Mutating a nanobody against a DUF4406 domain-containing protein

Target, a DUF4406 domain-containing protein: MKKLFISQPMRGLSDKEILKTREEIRVRAEKAIGEPVELIDSFIEDYPGEINKSIPVWYLGKSIQLLSQADIAYFGGDWRNARGCRIEYEIADKYEIKIIEE

Starting nanobody, numbered sequentially along the chain: EVQLVESGGGVVQPGRSLRLSCAASGFTISDYEMHWVRQAPGKGLEWIGNIRTDGTTNYNPSLKSLVTISRDDSTNTLYLQMNSLRAEDTAIYYCARAPSSFAGHGDFDYWGKGTLVTVSS

Co-folded model of the target and the binder:
Amino acid sequence: MKKLFISQPMRGLSDKEILKTREEIRVRAEKAIGEPVELIDSFIEDYPGEINKSIPVWYLGKSIQLLSQADIAYFGGDWRNARGCRIEYEIADKYEIKIIEE
Amino acid sequence: EVQLVESGGGVVQPGRSLRLSCAASGFTISDYEMHWVRQAPGKGLEWIGNIRTDGTTNYNPSLKSLVTISRDDSTNTLYLQMNSLRAEDTAIYYCARAPSSFAGHGDFDYWGKGTLVTVSS
Repeated sequence: MKKLFISQPMRGLSDKEILKTREEIRVRAEKAIGEPVELIDSFIEDYPGEINKSIPVWYLGKSIQLLSQADIAYFGGDWRNARGCRIEYEIADKYEIKIIEE
Repeated sequence: EVQLVESGGGVVQPGRSLRLSCAASGFTISDYEMHWVRQAPGKGLEWIGNIRTDGTTNYNPSLKSLVTISRDDSTNTLYLQMNSLRAEDTAIYYCARAPSSFAGHGDFDYWGKGTLVTVSS
């Protein structure tokens, strides 16, 4: 089963809103690909316990590790205006991970 | 307008306990993952812990026995209880709102101004 990485803006959204959007994206992605997909679980159990200059960069690093597992990266919502989504897009593009864009 | 305001800092003696508060306005605190982070003088940011929307807490392992995070939904306030304070706990303490428990870009979208805790004899 193909693994789907979801990149979406999360600023200002609650957990409930994000979960709902992830399910909507899964349905759209399966329709577009013509086969079922497995969402890569982006739930973080790790924590930035070390002294860090940038906690957001630490979390982005975790997201990039998850992206490494992807057969397909789906970019949803207003992703073009979200810094983290744009960075993930550049990586997926330059390292030839298949991209689906909204 | 989303705001986070920390309070409860000050000068305390080693070995004492202190409870910090973070008053949230403009959003319902229980709808978001909330974090405590601190920065000692001349150091980077150190993550203390979080409380998730379901009330689950996670802590930096080096601090786990010394801190407790809680939330009072009726007053929309986040708390950090710190025990057995040491000189190395001197720092500015910040509360921050994360959009979810899910990894992504890891951006805390709102930060407080911080409250200074000085542990000094």

Every structure and outcome here is a computer prediction, and nothing has been measured in a lab.

Problem: What happens when the nanobody's aspartate 31 in CDR1 and arginine 52 in CDR2 both change to glutamine?

Solution: The predicted effect is negative, and the starting design remains the baseline. Two oppositely charged side chains become neutral amides, but neither design has a reliable placement on the target, so contacts cannot explain the result.

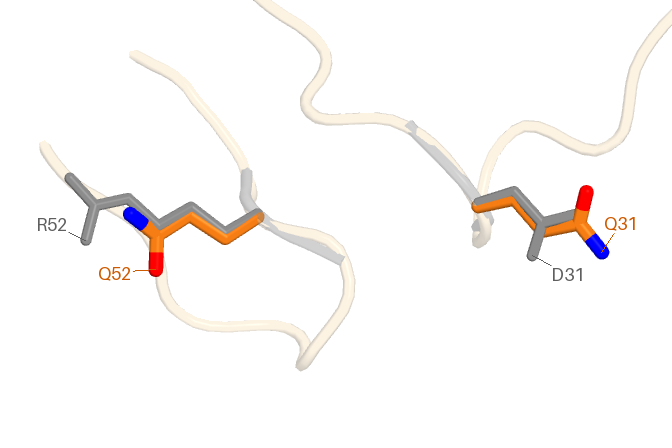
Positions 31 and 52 changing to glutamine, old side chains in gray and new in orange, with no target residues (blue in other close-ups) near enough to draw. The close-ups each come from a single predicted structure, whose polar contacts are dashed; the description keeps to bonds found in a majority of the models.

Problem: How does the nanobody fare with histidine 35 to tyrosine, alanine 103 to lysine and histidine 105 to phenylalanine?

Solution: It underperforms in silico, so the mutations are dropped. CDR1 gains a larger ring and CDR3 a positive charge and a hydrophobic ring, yet the binding mode stays unresolved.

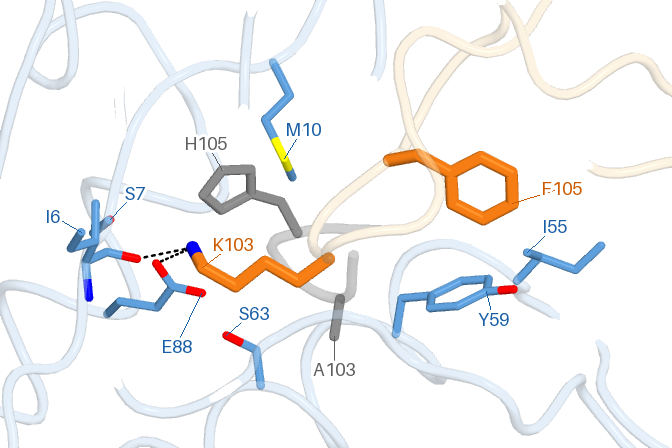
Lys103 and Phe105 replacing alanine and histidine, with target Met10, Tyr59, Ser63 and Glu88.

Problem: What comes of aspartate 31 to isoleucine, arginine 97 to glutamine and aspartate 109 to glutamate?

Solution: The set is predicted to be deleterious and is left behind. It makes CDR1 more hydrophobic, while removing a positive charge and lengthening an acid in CDR3. No dependable interface emerges to show why this fares worse.

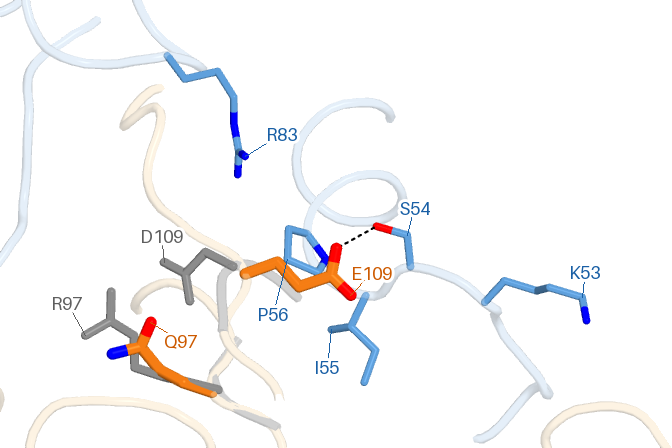
Gln97 and Glu109 overlaid on the original residues, with target Lys53, Ile55, Pro56 and Arg83.

Problem: What is the effect of aspartate 31 to histidine, serine 100 to tyrosine and alanine 103 to tryptophan?

Solution: This round is predicted to weaken binding, and the baseline stands. Large aromatics can bury much surface when they fit a target, but two more in CDR3 leave the nanobody's placement uncertain.

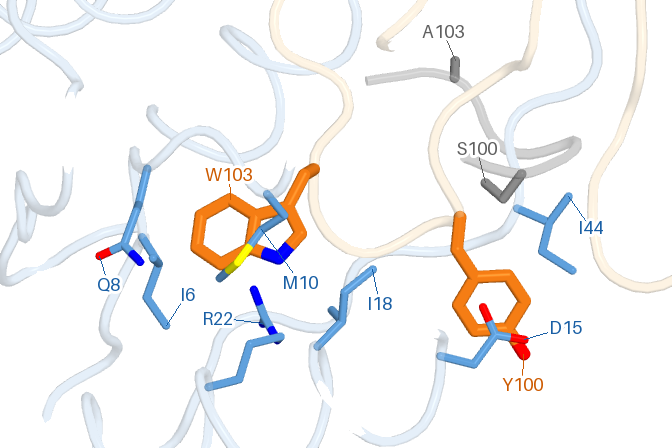
Tyr100 and Trp103 overlaid on serine and alanine, with target Met10, Asp15, Ile18 and Ile44.

Problem: What does tyrosine 32 to proline do on its own?

Solution: It is predicted to be damaging and is not kept. Proline removes a ring suited to packing and restricts the CDR1 backbone, though without a trustworthy complex the cause is unknown.

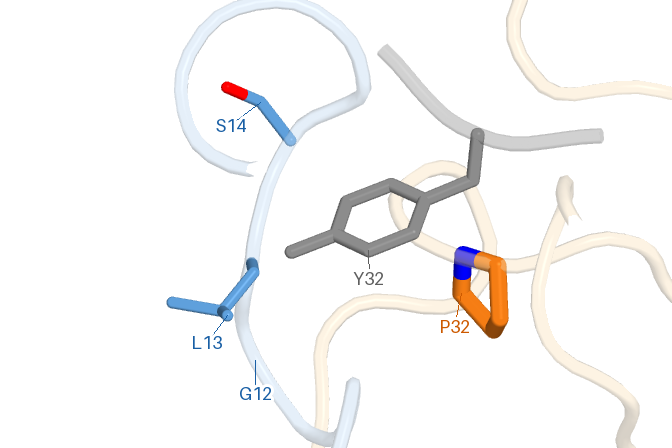
Pro32 replacing tyrosine, with target Gly12, Leu13 and Ser14.

Problem: What follows from serine 101 to phenylalanine and alanine 103 to glycine, both in CDR3?

Solution: The pair is predicted to strengthen binding and enters the baseline. The nanobody now adopts a well-defined position. Phe101 lies against target Asp15, Ile18, Leu19, Ser42 and Phe43, a largely hydrophobic patch that suits an aromatic ring. The Gly103 backbone hydrogen-bonds to target Ser63, perhaps because having no side chain lets it approach closely. Neither mutation can be credited alone.

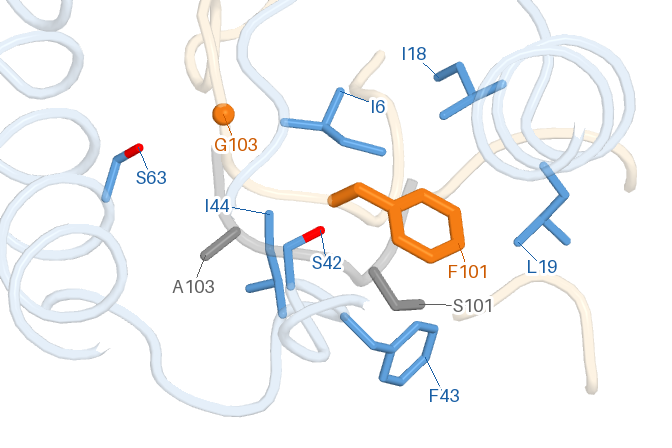
Phe101 and Gly103 overlaid on serine and alanine, with target Ile18, Leu19, Phe43 and Ser63.

Problem: How do aspartate 31 to arginine, glycine 104 to isoleucine and aspartate 109 to tyrosine affect the design?

Solution: The predicted effect is strongly negative, and all three are discarded. In the baseline, the Gly104 backbone hydrogen-bonds to target Glu88, Asp109 bonds to target Arg11 and Gly12, and Asp31 grazes target Asp15. The variant has no reliable placement, possibly because isoleucine crowds the loop or tyrosine disturbs the bonds at 109.

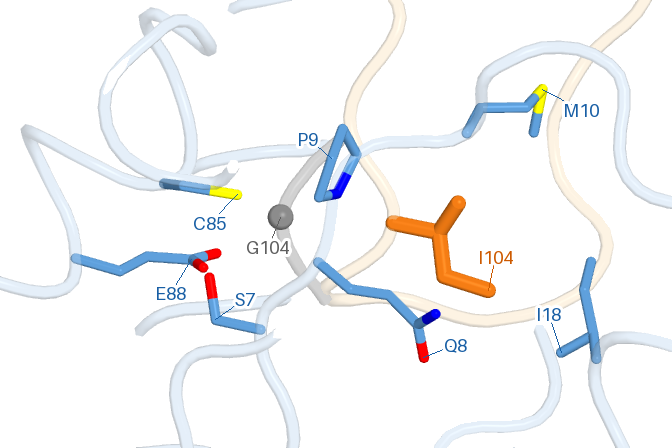
Ile104 replacing glycine, with target Gln8, Met10, Cys85 and Glu88.

Problem: What about phenylalanine 101 to serine together with glycine 106 to tyrosine?

Solution: This variant underperforms badly in silico, leaving the baseline unchanged. The binding mode becomes uncertain again. Serine cannot cover the hydrophobic patch as Phe101 does, which is a plausible cause, but the round also adds a ring where Gly106 only brushes target Met10 and Tyr59.

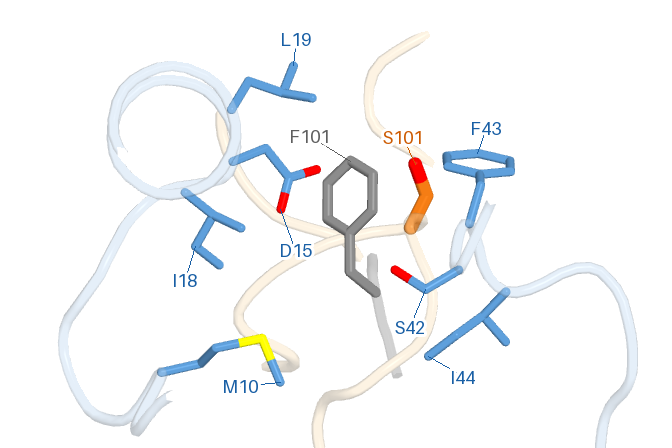
Ser101 overlaid on phenylalanine, with target Asp15, Ile18, Leu19 and Phe43.

Problem: What does histidine 105 to aspartate do in CDR3?

Solution: It is predicted to be beneficial and is carried forward. His105 makes only glancing contact with target Gln8, Met10 and Arg11, whereas Asp105 hydrogen-bonds to the target's Met10 backbone. A compact carboxylate is a good partner for backbone NH groups, which may explain the gain.

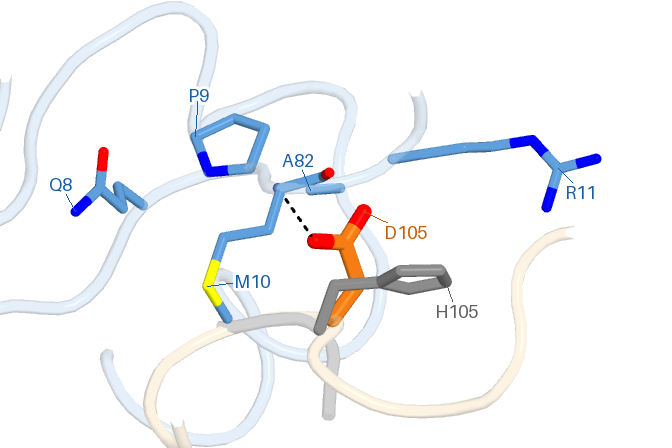
Asp105 replacing histidine, with target Gln8, Met10, Arg11 and Ala82.

Problem: How does the design respond to histidine 35 to isoleucine and glycine 103 to serine?

Solution: The pair is predicted to weaken binding and is set aside. Ser103 keeps the bond to target Ser63 and adds one to the target's Ile6 backbone. However, Ile35 loses histidine's packing against target Tyr47, and the nanobody's Glu33 loses its hydrogen bond to that tyrosine. These losses may outweigh the new bond and some added packing elsewhere.

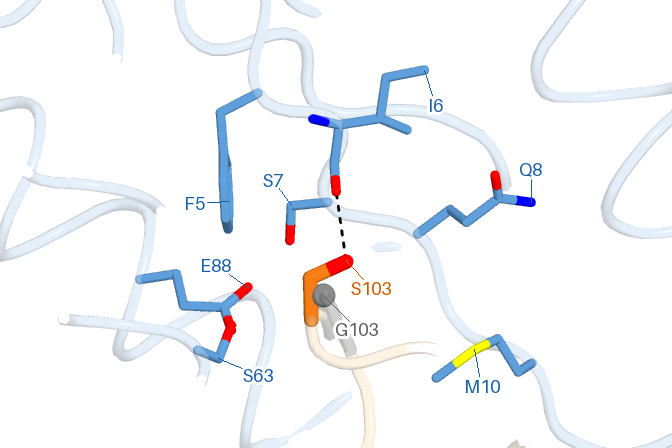
Ser103 replacing glycine, with target Ile6, Gln8 and Ser63.

Problem: What results when tyrosine 32 and glycine 106 both change to phenylalanine?

Solution: The variant outperforms the baseline in silico and replaces it. Phe32 rests on target Leu13 and Ser14 just as tyrosine does. Phe106 turns faint contacts into real packing against target Ile44 and Tyr59, although the nanobody's Asp107 loses some packing. The new ring seems the likelier contributor, but its effect is not isolated.

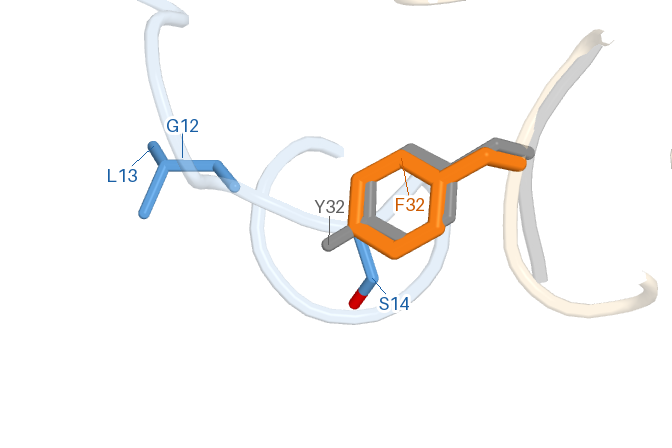
Phe32 replacing tyrosine, with target Gly12, Leu13 and Ser14.

Problem: What happens in CDR3 with phenylalanine 102 to proline, glycine 103 to asparagine and glycine 104 to serine?

Solution: The combination is predicted to be highly damaging and is dropped. Phe102 hydrogen-bonds through its backbone to target Ser42 and nestles among target Ile44, Tyr59, Lys62, Ser63 and Leu66. Proline, which has no backbone NH, loses those bonds and reaches only target Phe43 and Tyr59. Asn103 also gives up the bond to target Ser63. New contacts, including a side-chain bond from Ser104 to target Glu88, apparently cannot compensate.

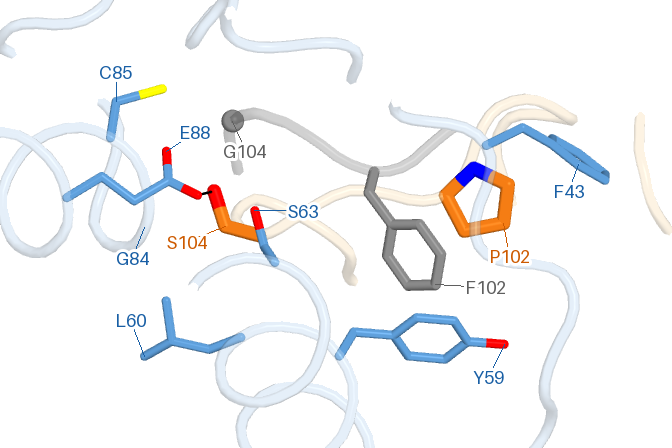
Pro102 and Ser104 overlaid on phenylalanine and glycine, with target Phe43, Tyr59, Leu60 and Glu88.

Problem: What is the effect of threonine 53 to serine in CDR2?

Solution: It is predicted to be neutral, and the baseline keeps threonine. Either residue only skims target Asp15, so the methyl group seems to matter little. Contacts gained in CDR1 bring no clear benefit.

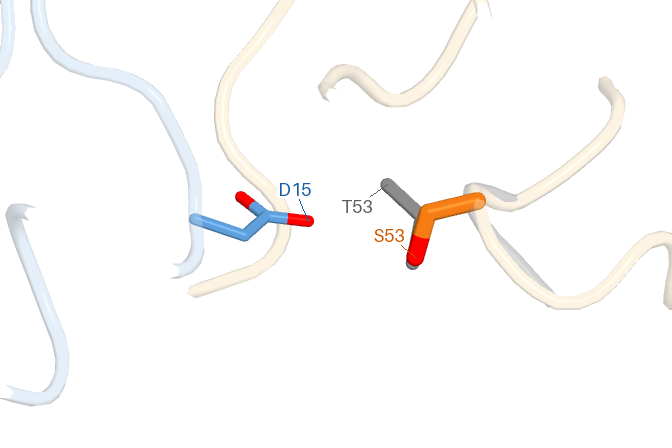
Ser53 replacing threonine, with target Asp15.

Problem: What comes of aspartate 31 to glycine, phenylalanine 102 to leucine and aspartate 107 to glutamate?

Solution: The predicted effect is positive, and all three join the baseline. Gly31 forms a backbone hydrogen bond with target Asp15, where the old aspartate makes little contact and may be repelled by the like charge. Leu102 preserves the bonds to target Ser42 and most of the ring's packing. Glu107, a carbon longer than the scarcely engaged Asp107, forms a salt bridge with target Arg83 and leans on target Arg11. Their separate contributions are unknown.

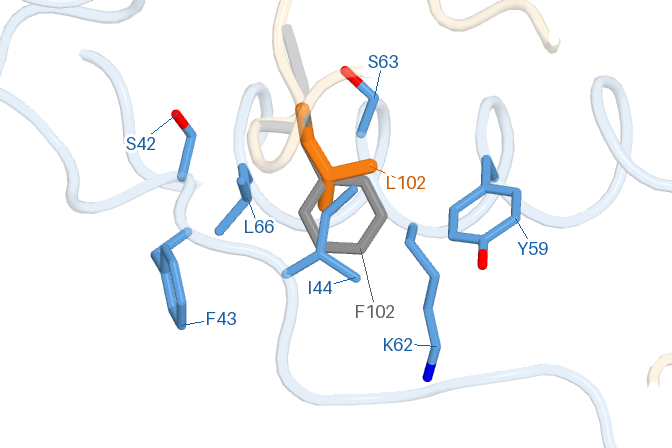
Leu102 replacing phenylalanine, with target Ser42, Ile44, Tyr59 and Leu66.

Problem: How does the nanobody fare with serine 100 to asparagine and leucine 102 to tyrosine?

Solution: Binding is predicted to weaken sharply, so neither is kept. The contacts do not readily explain this: most persist, and Tyr102 adds a hydrogen bond to the target's Asp46 backbone. Position 100 does lose a backbone bond to target Asp15, and Phe101 its contact with target Ser42. The larger side chains may strain a snug fit.

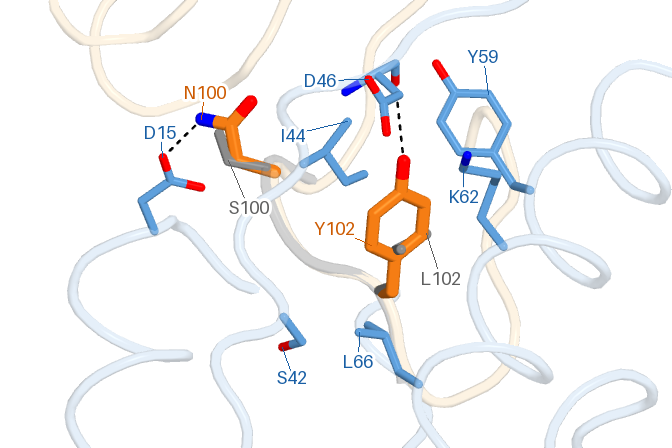
Asn100 and Tyr102 replacing serine and leucine, with target Asp15, Ser42, Asp46 and Tyr59.

Problem: What follows from glycine 31 to aspartate, leucine 102 to isoleucine and phenylalanine 106 to tyrosine?

Solution: This set is predicted to be deleterious, and the baseline holds. Asp31 forfeits the backbone bond to target Asp15, and the nanobody's framework residues Val37 and Leu45 lose their packing against target Ile55. Ile102 and Tyr106 retain their predecessors' contacts, which hints at a role for position 31, though altered branching or the added hydroxyl could also matter.

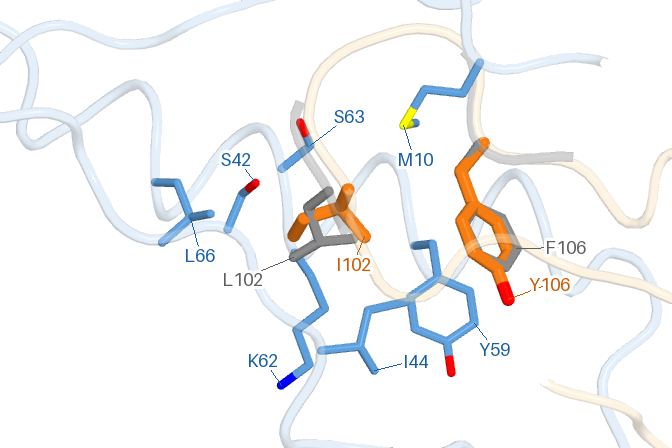
Ile102 and Tyr106 replacing leucine and phenylalanine, with target Ile44, Tyr59 and Leu66.

Problem: What do arginine 97 to asparagine and phenylalanine 101 to tyrosine do?

Solution: They are predicted to be tolerated, with no clear gain, and are not adopted. Arg97 has only a marginal contact with target Gly12 to lose. Tyr101 covers the same patch as phenylalanine, suggesting that the ring is what counts there.

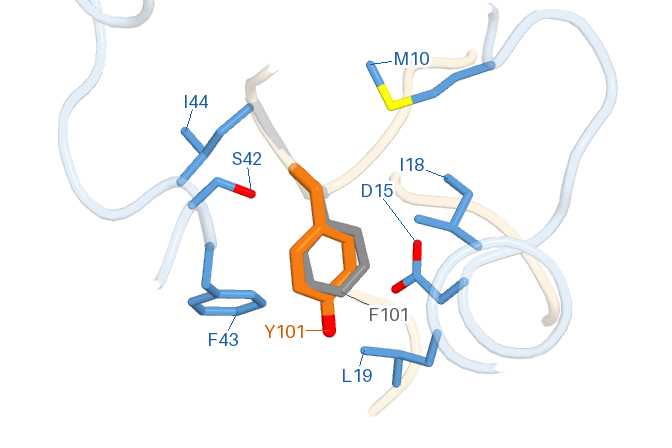
Tyr101 replacing phenylalanine, with target Asp15, Ile18, Leu19 and Phe43.

Problem: What about leucine 102 to serine with glycine 103 to leucine?

Solution: The pair is predicted to be severely deleterious and is rejected. The nanobody no longer settles into a defined position. Serine is probably too small and polar to replace leucine's packing, and Leu103 may not fit where glycine's backbone bonds to target Gln8 and Ser63.

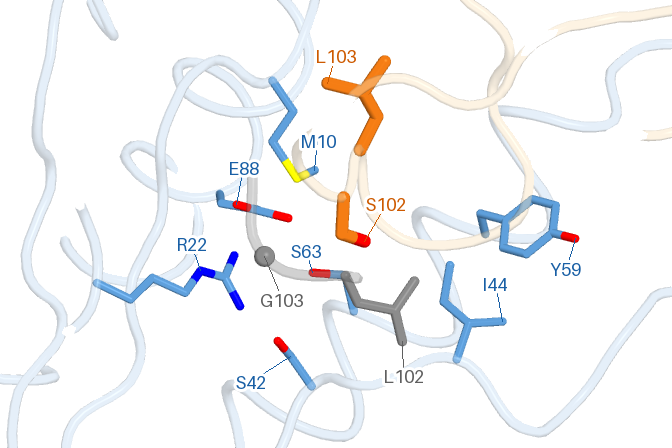
Ser102 and Leu103 overlaid on leucine and glycine, with target Ser42, Ile44, Tyr59 and Ser63.

The best design overall carries Gly31, Phe32, Phe101, Leu102, Gly103, Asp105, Phe106 and Glu107. It far outperforms the start in silico, with a confidently modelled interface.

Final sequence: EVQLVESGGGVVQPGRSLRLSCAASGFTISGFEMHWVRQAPGKGLEWIGNIRTDGTTNYNPSLKSLVTISRDDSTNTLYLQMNSLRAEDTAIYYCARAPSFLGGDFEFDYWGKGTLVTVSS

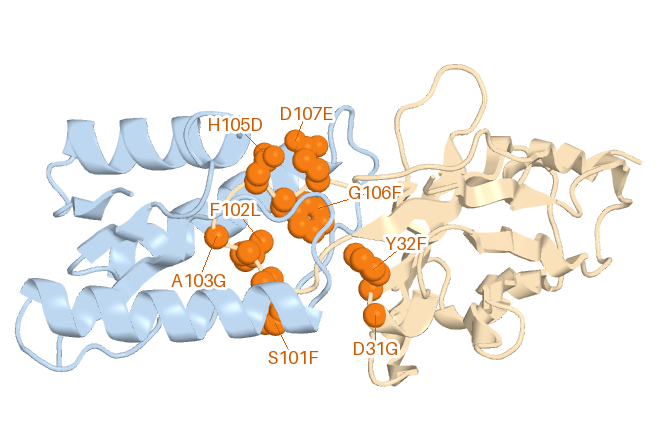
The whole final complex, target in pale blue and nanobody in pale orange, with side chains that differ from the start as orange spheres.

The predictions favor an interface carried by CDR3. Position 101 suits an aromatic ring against target Ile18, Leu19 and Phe43. Leucine or phenylalanine at 102 and phenylalanine at 106 cover target Ile44 and Tyr59. Small residues, serine at 100 and glycine at 103 and 104, appear to let the loop's backbone hydrogen-bond directly to the target. Acids serve at 105, which in the final model bonds to the backbone of target Gln8 and Gly84, and at 107 and 109, facing target Arg83 and Arg11.

Outside CDR3, the predictions favor glycine at 31 beside target Asp15, an aromatic at 32, and keeping Glu33, His35 and the CDR2 residues around target Tyr47, along with framework packing against target Ile55. They disfavor bulk at 100, 103 or 104, serine at 101, and proline, serine or tyrosine at 102, although each of these warnings comes from mutations made in combination.